Biochemist: The target is a CdiI immunity protein domain-containing protein from Cyanobacteriota: MTAFLEAFWHGEGIGDGGDLEEALQAYVEVKPDDDDWPAACAAEGAEPRIERFASFEAYLDNEDALEVIPVSAQMIVDALAQRSA

The starting antibody Fv, numbered sequentially along each chain, is: VH: EVQLLESGGGLVQPGGSLRLSCAASGFTFRLYFMSWVRQAPGKGLEWVSSISRSGSDSYYADSVKGRFTISRDNSKNTLYLQMNSLRAEDTAVYYCARIVFSGGPRGPIFDVWGQGTTVTVSS VL: QAVLTQPASLSASPGASASLTCTLRSGISVGSKHIYWYQQKPGSPPQYLLRYYSDSDKQQGSGVPSRFSGSKDASANAGILLISGLQSEDEADYYCMIWHDNSHVFGGGTKLTVL

Computed backbone of the complex, before any changes:
Amino acid sequence: MTAFLEAFWHGEGIGDGGDLEEALQAYVEVKPDDDDWPAACAAEGAEPRIERFASFEAYLDNEDALEVIPVSAQMIVDALAQRSA
Amino acid sequence: EVQLLESGGGLVQPGGSLRLSCAASGFTFRLYFMSWVRQAPGKGLEWVSSISRSGSDSYYADSVKGRFTISRDNSKNTLYLQMNSLRAEDTAVYYCARIVFSGGPRGPIFDVWGQGTTVTVSS
Amino acid sequence: QAVLTQPASLSASPGASASLTCTLRSGISVGSKHIYWYQQKPGSPPQYLLRYYSDSDKQQGSGVPSRFSGSKDASANAGILLISGLQSEDEADYYCMIWHDNSHVFGGGTKLTVL
């Protein structure tokens, strides 16, 4: 049984994955022009987070997330750097 | 302009295989769940399969489980349906559709549809 | 028994209203379901119209005129699509859909004739 994680940015789901590292990759899609993740994440309404669900089926059935993981600028920087490396 | 364009339909014998493609343009493809929905001649709509944004999760109608495989290539903005062990009852127009979520259960709105590609399974 | 049942056809006059029903199978409560509606004109793919769960939880599809609206009839265990001020271009097939049992389930569709 594989967990399902959904990444959010400005109140919208922007990606998903089976673990935290995969879900964090979604943020490549909203990378700020100047690569200033601290400023982008601090912007009003950004509120980056990842919600973890018990399974894909639980997600589709609109069950509540088991965990809401606040996402920091450093978490994004670290995750995207690992993908580039 | 948001567009979905299916291809790969045709005439095939029972037991045969076909692979359908759906080329997406005008939107950021990888941000959306995608779906296949079919319609037999003179009949109603039947959902076939859907796939998550990353392609890591997929789900199927019981009538096609084990025979059809949905997949996507986000680098090519393309959705696929591999159809194996085809039967006469699989004869239909196959539509590619985009899924959006709006205030309800996840996976429920097909907001953009392609024109469809026709699959005919006949001896 | 089908999960969703729609009448095969319905006729109504221009300018009148049509009330299209989508009846859920016994054991599935309409009160617990979001009801999705699609329109399909001859030779064209379907188009999303609207979703209805309650008066405070509903959504109109982009570009869909306000004369299309959703409701529920709890006593009949049915979703309702109301089309008021009928126009000739409303002549189409109409499908309801629900999320049920890990599946997107469509009704059989209703052919609306405007005459």

Structural biologist: Every structure and binding outcome here is computed, and none has been measured.

Biochemist: Is the design with VH S54->Y, S58->Y and P105->T plus VL N102->L a poorer binder than the start?

Structural biologist: Yes, it is predicted to be poorer, so the start remains the running best. VH S54 hydrogen-bonds to target D16 through both backbone and side chain, while the other three only graze the target. Tyrosine may be too bulky beside D16, but without a reliable pose no single mutation can be blamed.

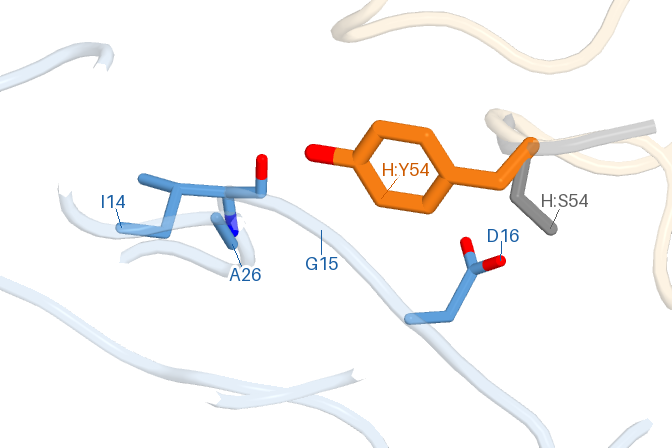
VH S54->Y overlaid on the earlier pose near target I14, G15 and D16, with the old side chain gray, the new one orange and target residues blue. Each close-up shows one of several predicted models, with close polar atoms joined by dashes; the text goes by what most predictions agree on, which may be fewer bonds.

Biochemist: How does VH R53->W stack up against the running best?

Structural biologist: Behind it on predicted binding. In CDR-H2, VH R53 forms salt bridges with E6 and D16 on the target's strands. Tryptophan cannot be placed with confidence; it may be too large or insufficiently polar for this acidic patch.

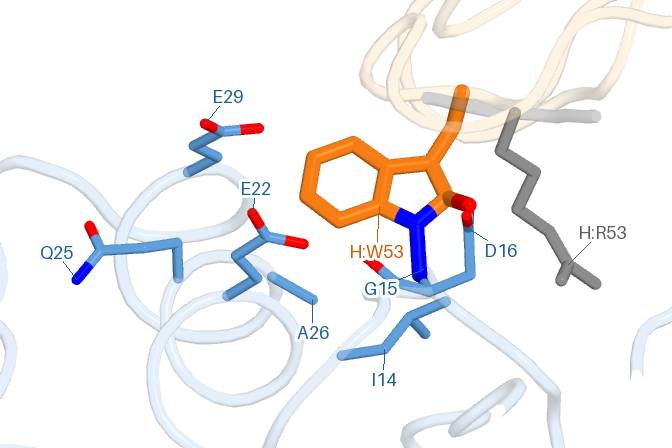
VH R53->W with target I14, G15, D16 and E22.

Biochemist: True or false: with VH S52->I, R53->K, S56->Y and R106->V, the antibody no longer binds as well.

Structural biologist: True, predicted binding is far weaker. Both serines sit at the edge of target D16, where larger residues could crowd VH R53's salt-bridging site. VH R106 rests on target F53 and Y59 and hydrogen-bonds to the backbone of Y59 and E63. The new pose is too uncertain to show which change matters.

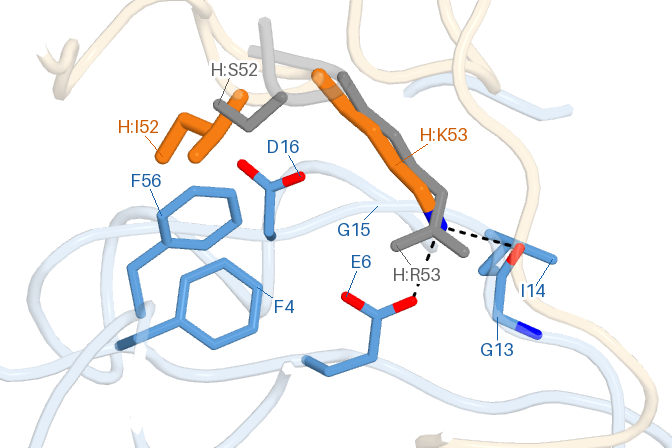
VH R53->K and S52->I with target F4, E6, D16 and F56.

Biochemist: Is VH R106->Q a poorer binder than the running best?

Structural biologist: No, it is predicted to be about equivalent, though it is not carried forward. Glutamine gives up those CDR-H3 arginine contacts and only brushes target N62. They apparently contribute less than their appearance suggests.

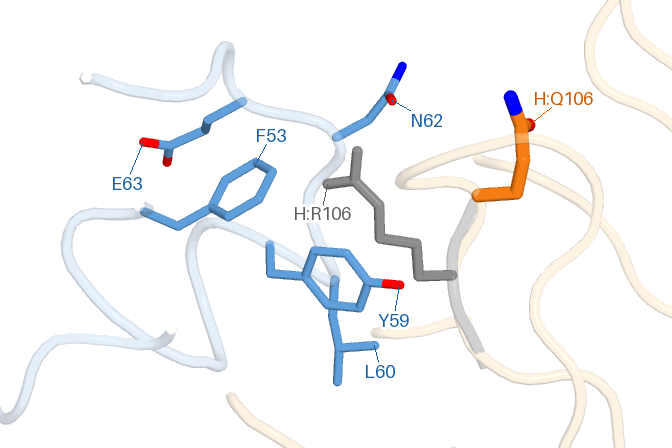
VH R106->Q with target F53, Y59, N62 and E63.

Biochemist: How does VH F33->E compare with the running best?

Structural biologist: Far behind in the predictions. VH F33, in CDR-H1, nestles against target F4, F56 and Y59. No dependable pose emerges for glutamate, but burying a charge among those aromatic rings would probably be costly.

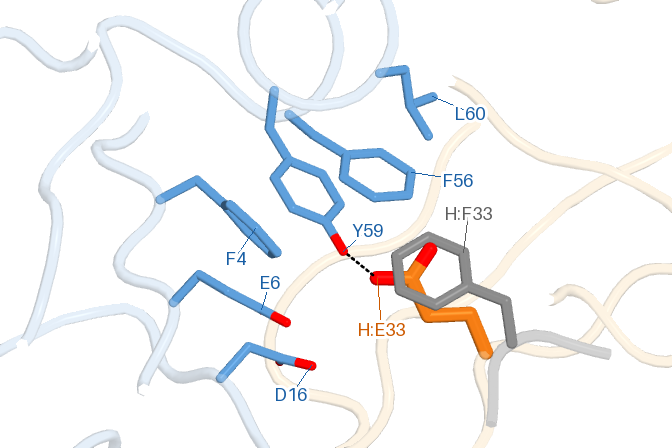
VH F33->E with target F4, F56 and Y59.

Biochemist: True or false: VH R30->Y, F33->W and G104->A with VL N102->S weaken binding.

Structural biologist: True, as modelled. The design removes VH R30's salt bridge to target E29 and enlarges the ring at VH 33; the other two positions had only glancing contacts. Lost charge pairing or crowding could be responsible, but the pose is unresolved.

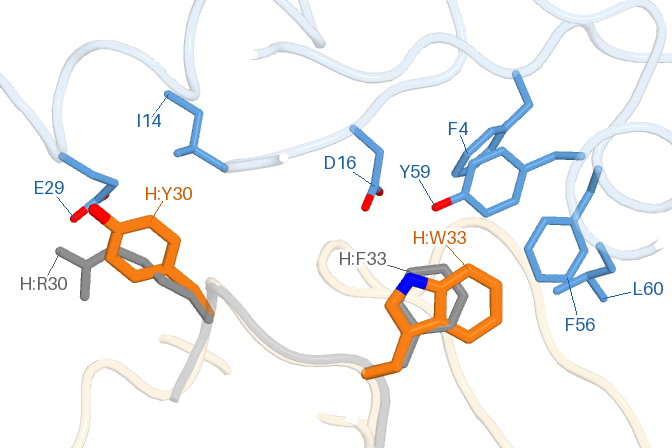
VH F33->W and R30->Y overlaid on the earlier pose near target F4, E29, F56 and Y59.

Biochemist: Does VH D57->F make a poorer binder?

Structural biologist: No, a far better one by prediction, and it becomes the running best. Aspartate lay against target F56 alone, whereas phenylalanine also reaches T2, F4, G17 and G18. A ring probably suits this aromatic and glycine-lined surface better than a charge does. Its CDR-H2 neighbours gain contacts too, including a hydrogen bond from VH S56 to target E22.

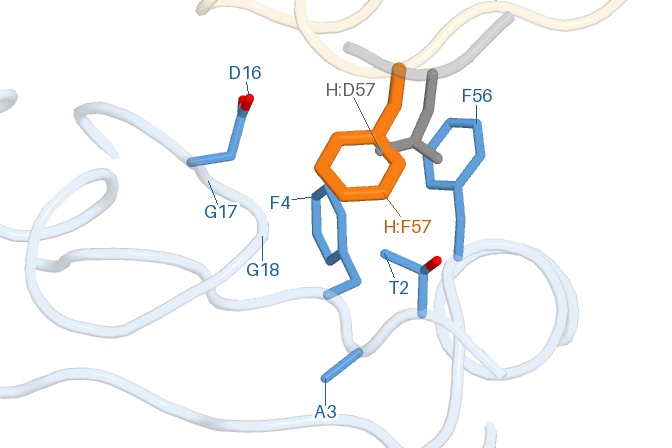
VH D57->F with target T2, F4, G17, G18 and F56.

Biochemist: How does adding VH P108->M stack up?

Structural biologist: Ahead on predicted binding, so it joins VH F57 in the running best. This CDR-H3 proline had no lasting contact with the target. Methionine reaches target L60, plausibly covering an exposed hydrophobic side chain on the helix.

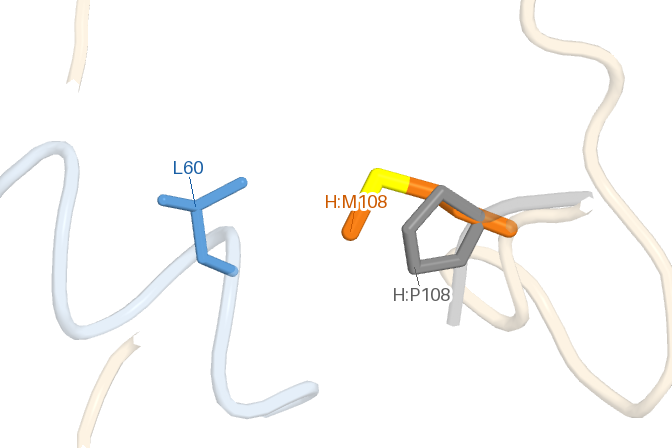
VH P108->M with target L60.

Biochemist: True or false: with VH F33->E, S52->R, F101->M and R106->W, binding falls below the running best.

Structural biologist: True, far below in the model. VH E33 loses the packing on target F56 and Y59, VH M101 loses a faint touch on Y59, and VH W106 retains only packing on target N62. VH R52 trades a hydrogen bond for salt bridges to target E6 and D16, but VH R53 loses its own bridge to D16. The adjacent arginines may be competing.

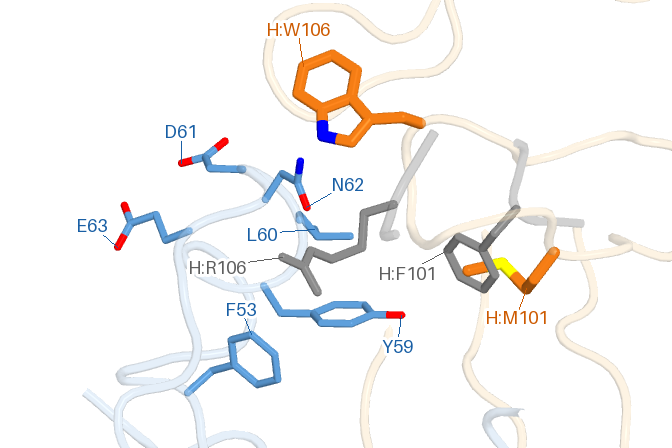
VH R106->W and F101->M with target F53, Y59, N62 and E63.

Biochemist: Is VH R53->H a poorer binder than the running best?

Structural biologist: No, predicted binding is about the same, and arginine stays. Histidine gives up the salt bridges but hydrogen-bonds to target E6, lies along G13 to D16 and keeps the backbone bond to D16. Fit and polar contact may therefore matter more here than a full positive charge.

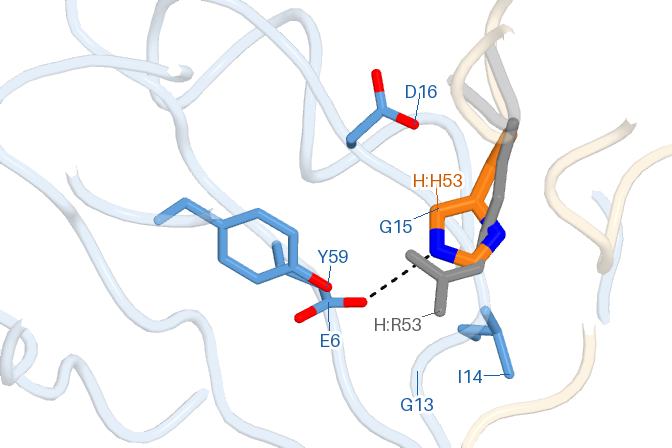
VH R53->H with target E6 and G13 to D16.

Biochemist: Where do VH L31->T and R106->Q with VL K33->Y and N102->Y stand against the running best?

Structural biologist: Ahead, by prediction, and all four are carried forward. VL N102 only skimmed the target helix, but tyrosine lies against E57, L60 and D61 and hydrogen-bonds to D61. VH Q106 bonds to the backbone of target L60 and D61 instead of Y59 and E63. VH T31 still meets target I14, and VL Y33 makes no stable contact. Meanwhile, packing fades between VH F33 and target Y59, and between VH M108 and target L60. VL Y102 is a plausible contributor, but it is not isolated.

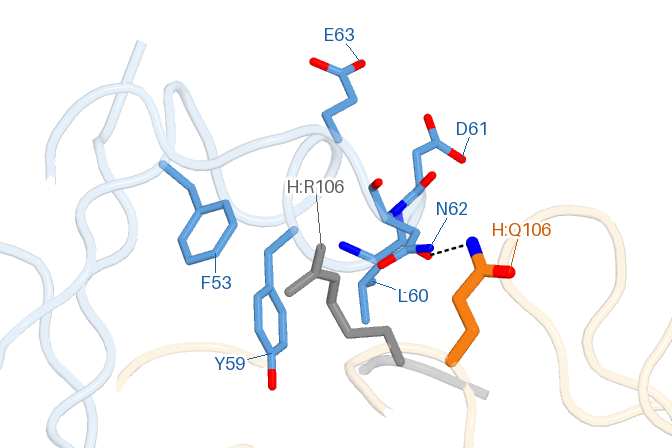
VH R106->Q with target Y59, L60, D61 and N62.

Biochemist: True or false: with VH T28->N, F33->L, R53->W and S56->D, the antibody binds less well.

Structural biologist: True, according to the prediction. VH N28 loses contact with target E29, and VH L33 with target F56. VH W53 still lies along the strand but has no salt bridges. VH D56 replaces a hydrogen bond to target E22 with a nearby like charge. Any of these could contribute.

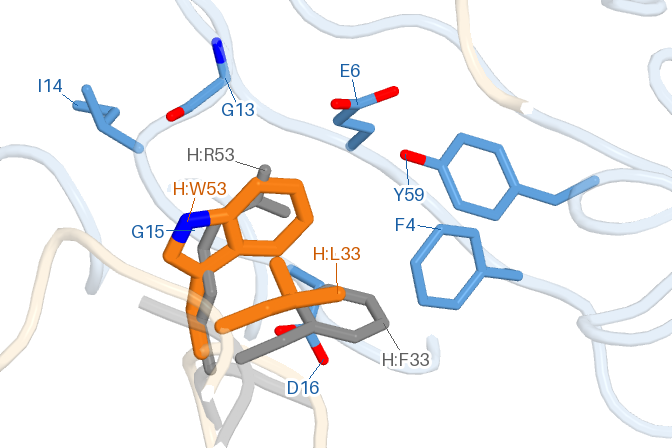
VH R53->W and F33->L with target F4, E6, D16 and Y59.

Biochemist: Is the design with VH T28->Y, R53->K, S54->V and Q106->S a poorer binder?

Structural biologist: Yes, it is computed to be far poorer. VH K53 keeps the bridge to target E6 but loses the one to D16 and the packing on G13 to G15. VH V54 lacks the hydroxyl that bonded to target D16. VH Y28 leaves target E29, and VH S106 drops the bonds to the target backbone. The losses may accumulate.

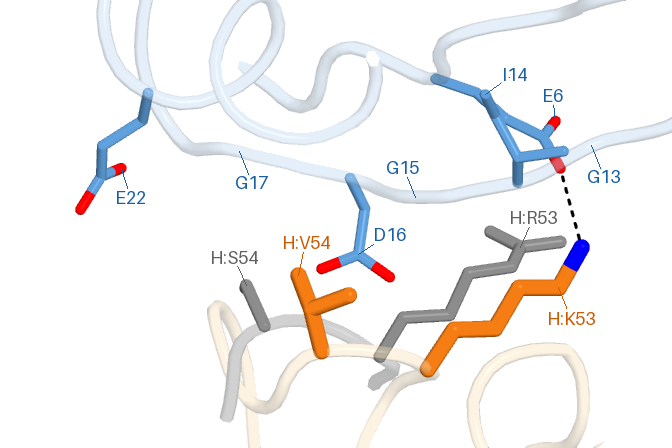
VH R53->K and S54->V with target E6 and G13 to G17.

Biochemist: How does VH F57->P fare against the running best?

Structural biologist: Far behind on predicted binding. Proline still touches target F4 and F56 but no longer reaches T2, G17 or G18. The bond from VH S56 to target E22 also goes, as does CDR-H3 packing on target N62. Being nonpolar seems insufficient without the phenyl ring's reach, and proline may also distort the loop.

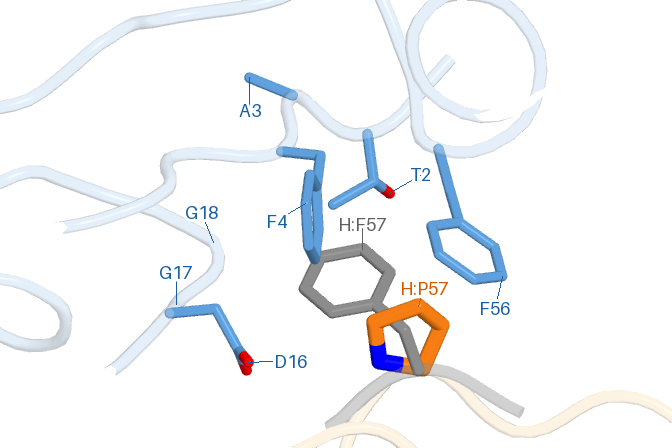
VH F57->P with target T2, F4, G17, G18 and F56.

Biochemist: True or false: VH T31->K weakens binding.

Structural biologist: False; it is expected to bind about as well, and threonine stays. Lysine rests on target I14, as threonine and leucine do, while VH R30 gains a bond to the backbone of target Q25. This contact seems to accept quite different side chains.

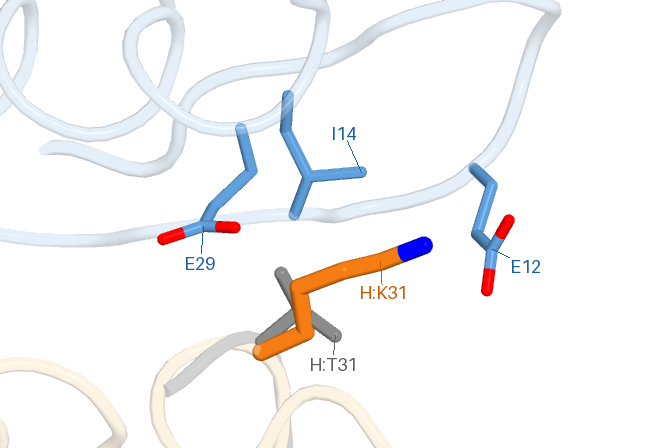
VH T31->K with target E12, I14 and E29.

Biochemist: Do VH F33->M, S52->N and F101->Y with VL Y102->N give a poorer binder?

Structural biologist: Yes, much poorer in the model. VH M33 only grazes target F56, and VL N102 surrenders tyrosine's hold on target E57, L60 and D61. VH N52 keeps a bond to target D16 and adds packing, though its neighbours lose some, and VH Y101 gains a bond to the backbone of target Y59. The gains apparently cannot offset the losses, whose separate costs are unknown.

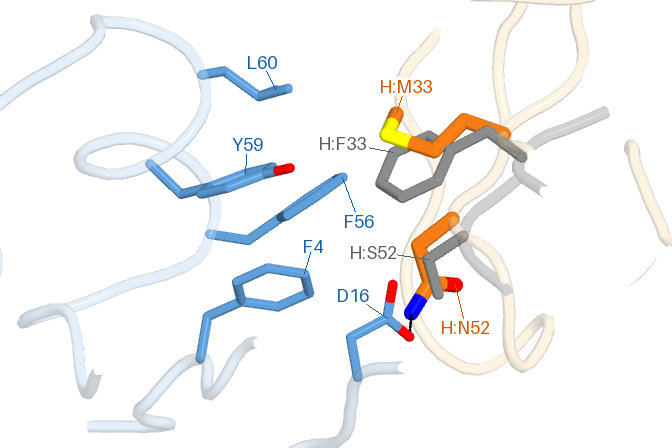
VH S52->N and F33->M with target F4, D16, F56 and Y59.

Biochemist: How does VH M108->G stack up?

Structural biologist: Behind the running best, as predicted binding goes. Methionine by now touches target L60 only lightly, so losing that contact hardly explains the result. VH P105 also loses its packing on target Y59 and N62, and VH Q106 its bond to target L60, although VH F33 regains target Y59. Methionine may help support the shape of CDR-H3.

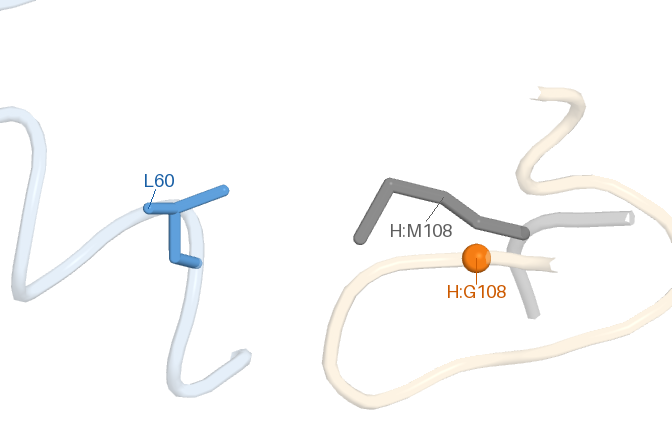
VH M108->G with target L60.

Biochemist: True or false: with VH R30->V, T31->M, F33->Q and F57->Y, the antibody no longer binds as well.

Structural biologist: True, predicted binding drops sharply. VH V30 loses the salt bridge to target E29 and VH Q33 only skims target F56, while VH M31 retains target I14. VH Y57 bonds to the backbone of target A3 but leaves T2 and G18. VH R53 also loses its bridge to target D16. With so much changing, tyrosine cannot be judged on its own.

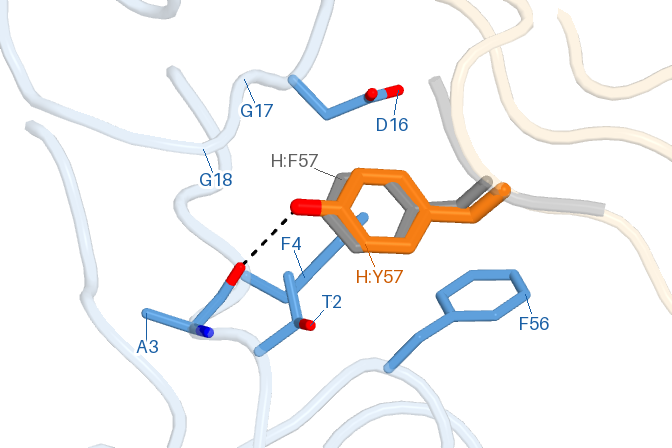
VH F57->Y with target T2, A3, F4, G17, G18 and F56.

Biochemist: Which design is best overall?

Structural biologist: The one carrying VH L31->T, D57->F, R106->Q and P108->M with VL K33->Y and N102->Y. It is predicted to bind far better than the start, with a confidently modelled interface: VH: EVQLLESGGGLVQPGGSLRLSCAASGFTFRTYFMSWVRQAPGKGLEWVSSISRSGSFSYYADSVKGRFTISRDNSKNTLYLQMNSLRAEDTAVYYCARIVFSGGPQGMIFDVWGQGTTVTVSS VL: QAVLTQPASLSASPGASASLTCTLRSGISVGSYHIYWYQQKPGSPPQYLLRYYSDSDKQQGSGVPSRFSGSKDASANAGILLISGLQSEDEADYYCMIWHDYSHVFGGGTKLTVL

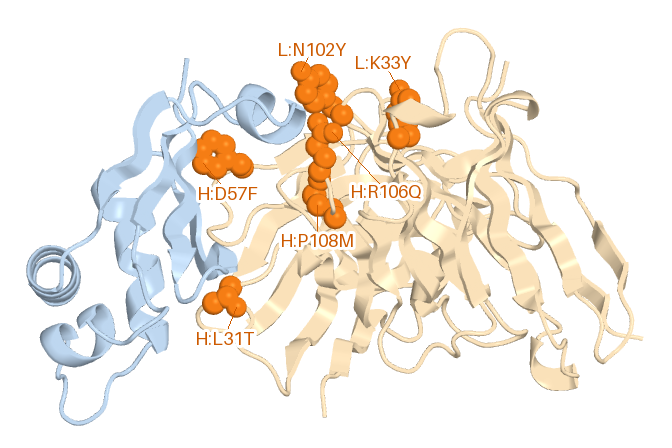
The final complex, with the target pale blue, the antibody pale orange and side chains that differ from the start as orange spheres.

Biochemist: What does this target want from a binder?

Structural biologist: The predictions favor aromatic packing beside polar contacts to the target's acids. The clearest preferences are phenylalanine at VH 57, spanning target F4, F56, G17 and G18, and phenylalanine at VH 33 against target F56. Arginine or histidine suits VH 53, along target E6 and G13 to D16, and methionine beats proline or glycine at VH 108.

With less certainty, since these change only in groups, they favor serines at VH 52, 54 and 56 for target D16 and E22, arginine at VH 30 for target E29, and tyrosine at VL 102, which joins VL W99 on target L60. VH 31 tolerates variety, and VH 106 accepts arginine or glutamine.

They disfavor acidic side chains at VH 33 or 57, tryptophan at VH 53, proline at VH 57 and, tentatively, a negative charge beside target E22.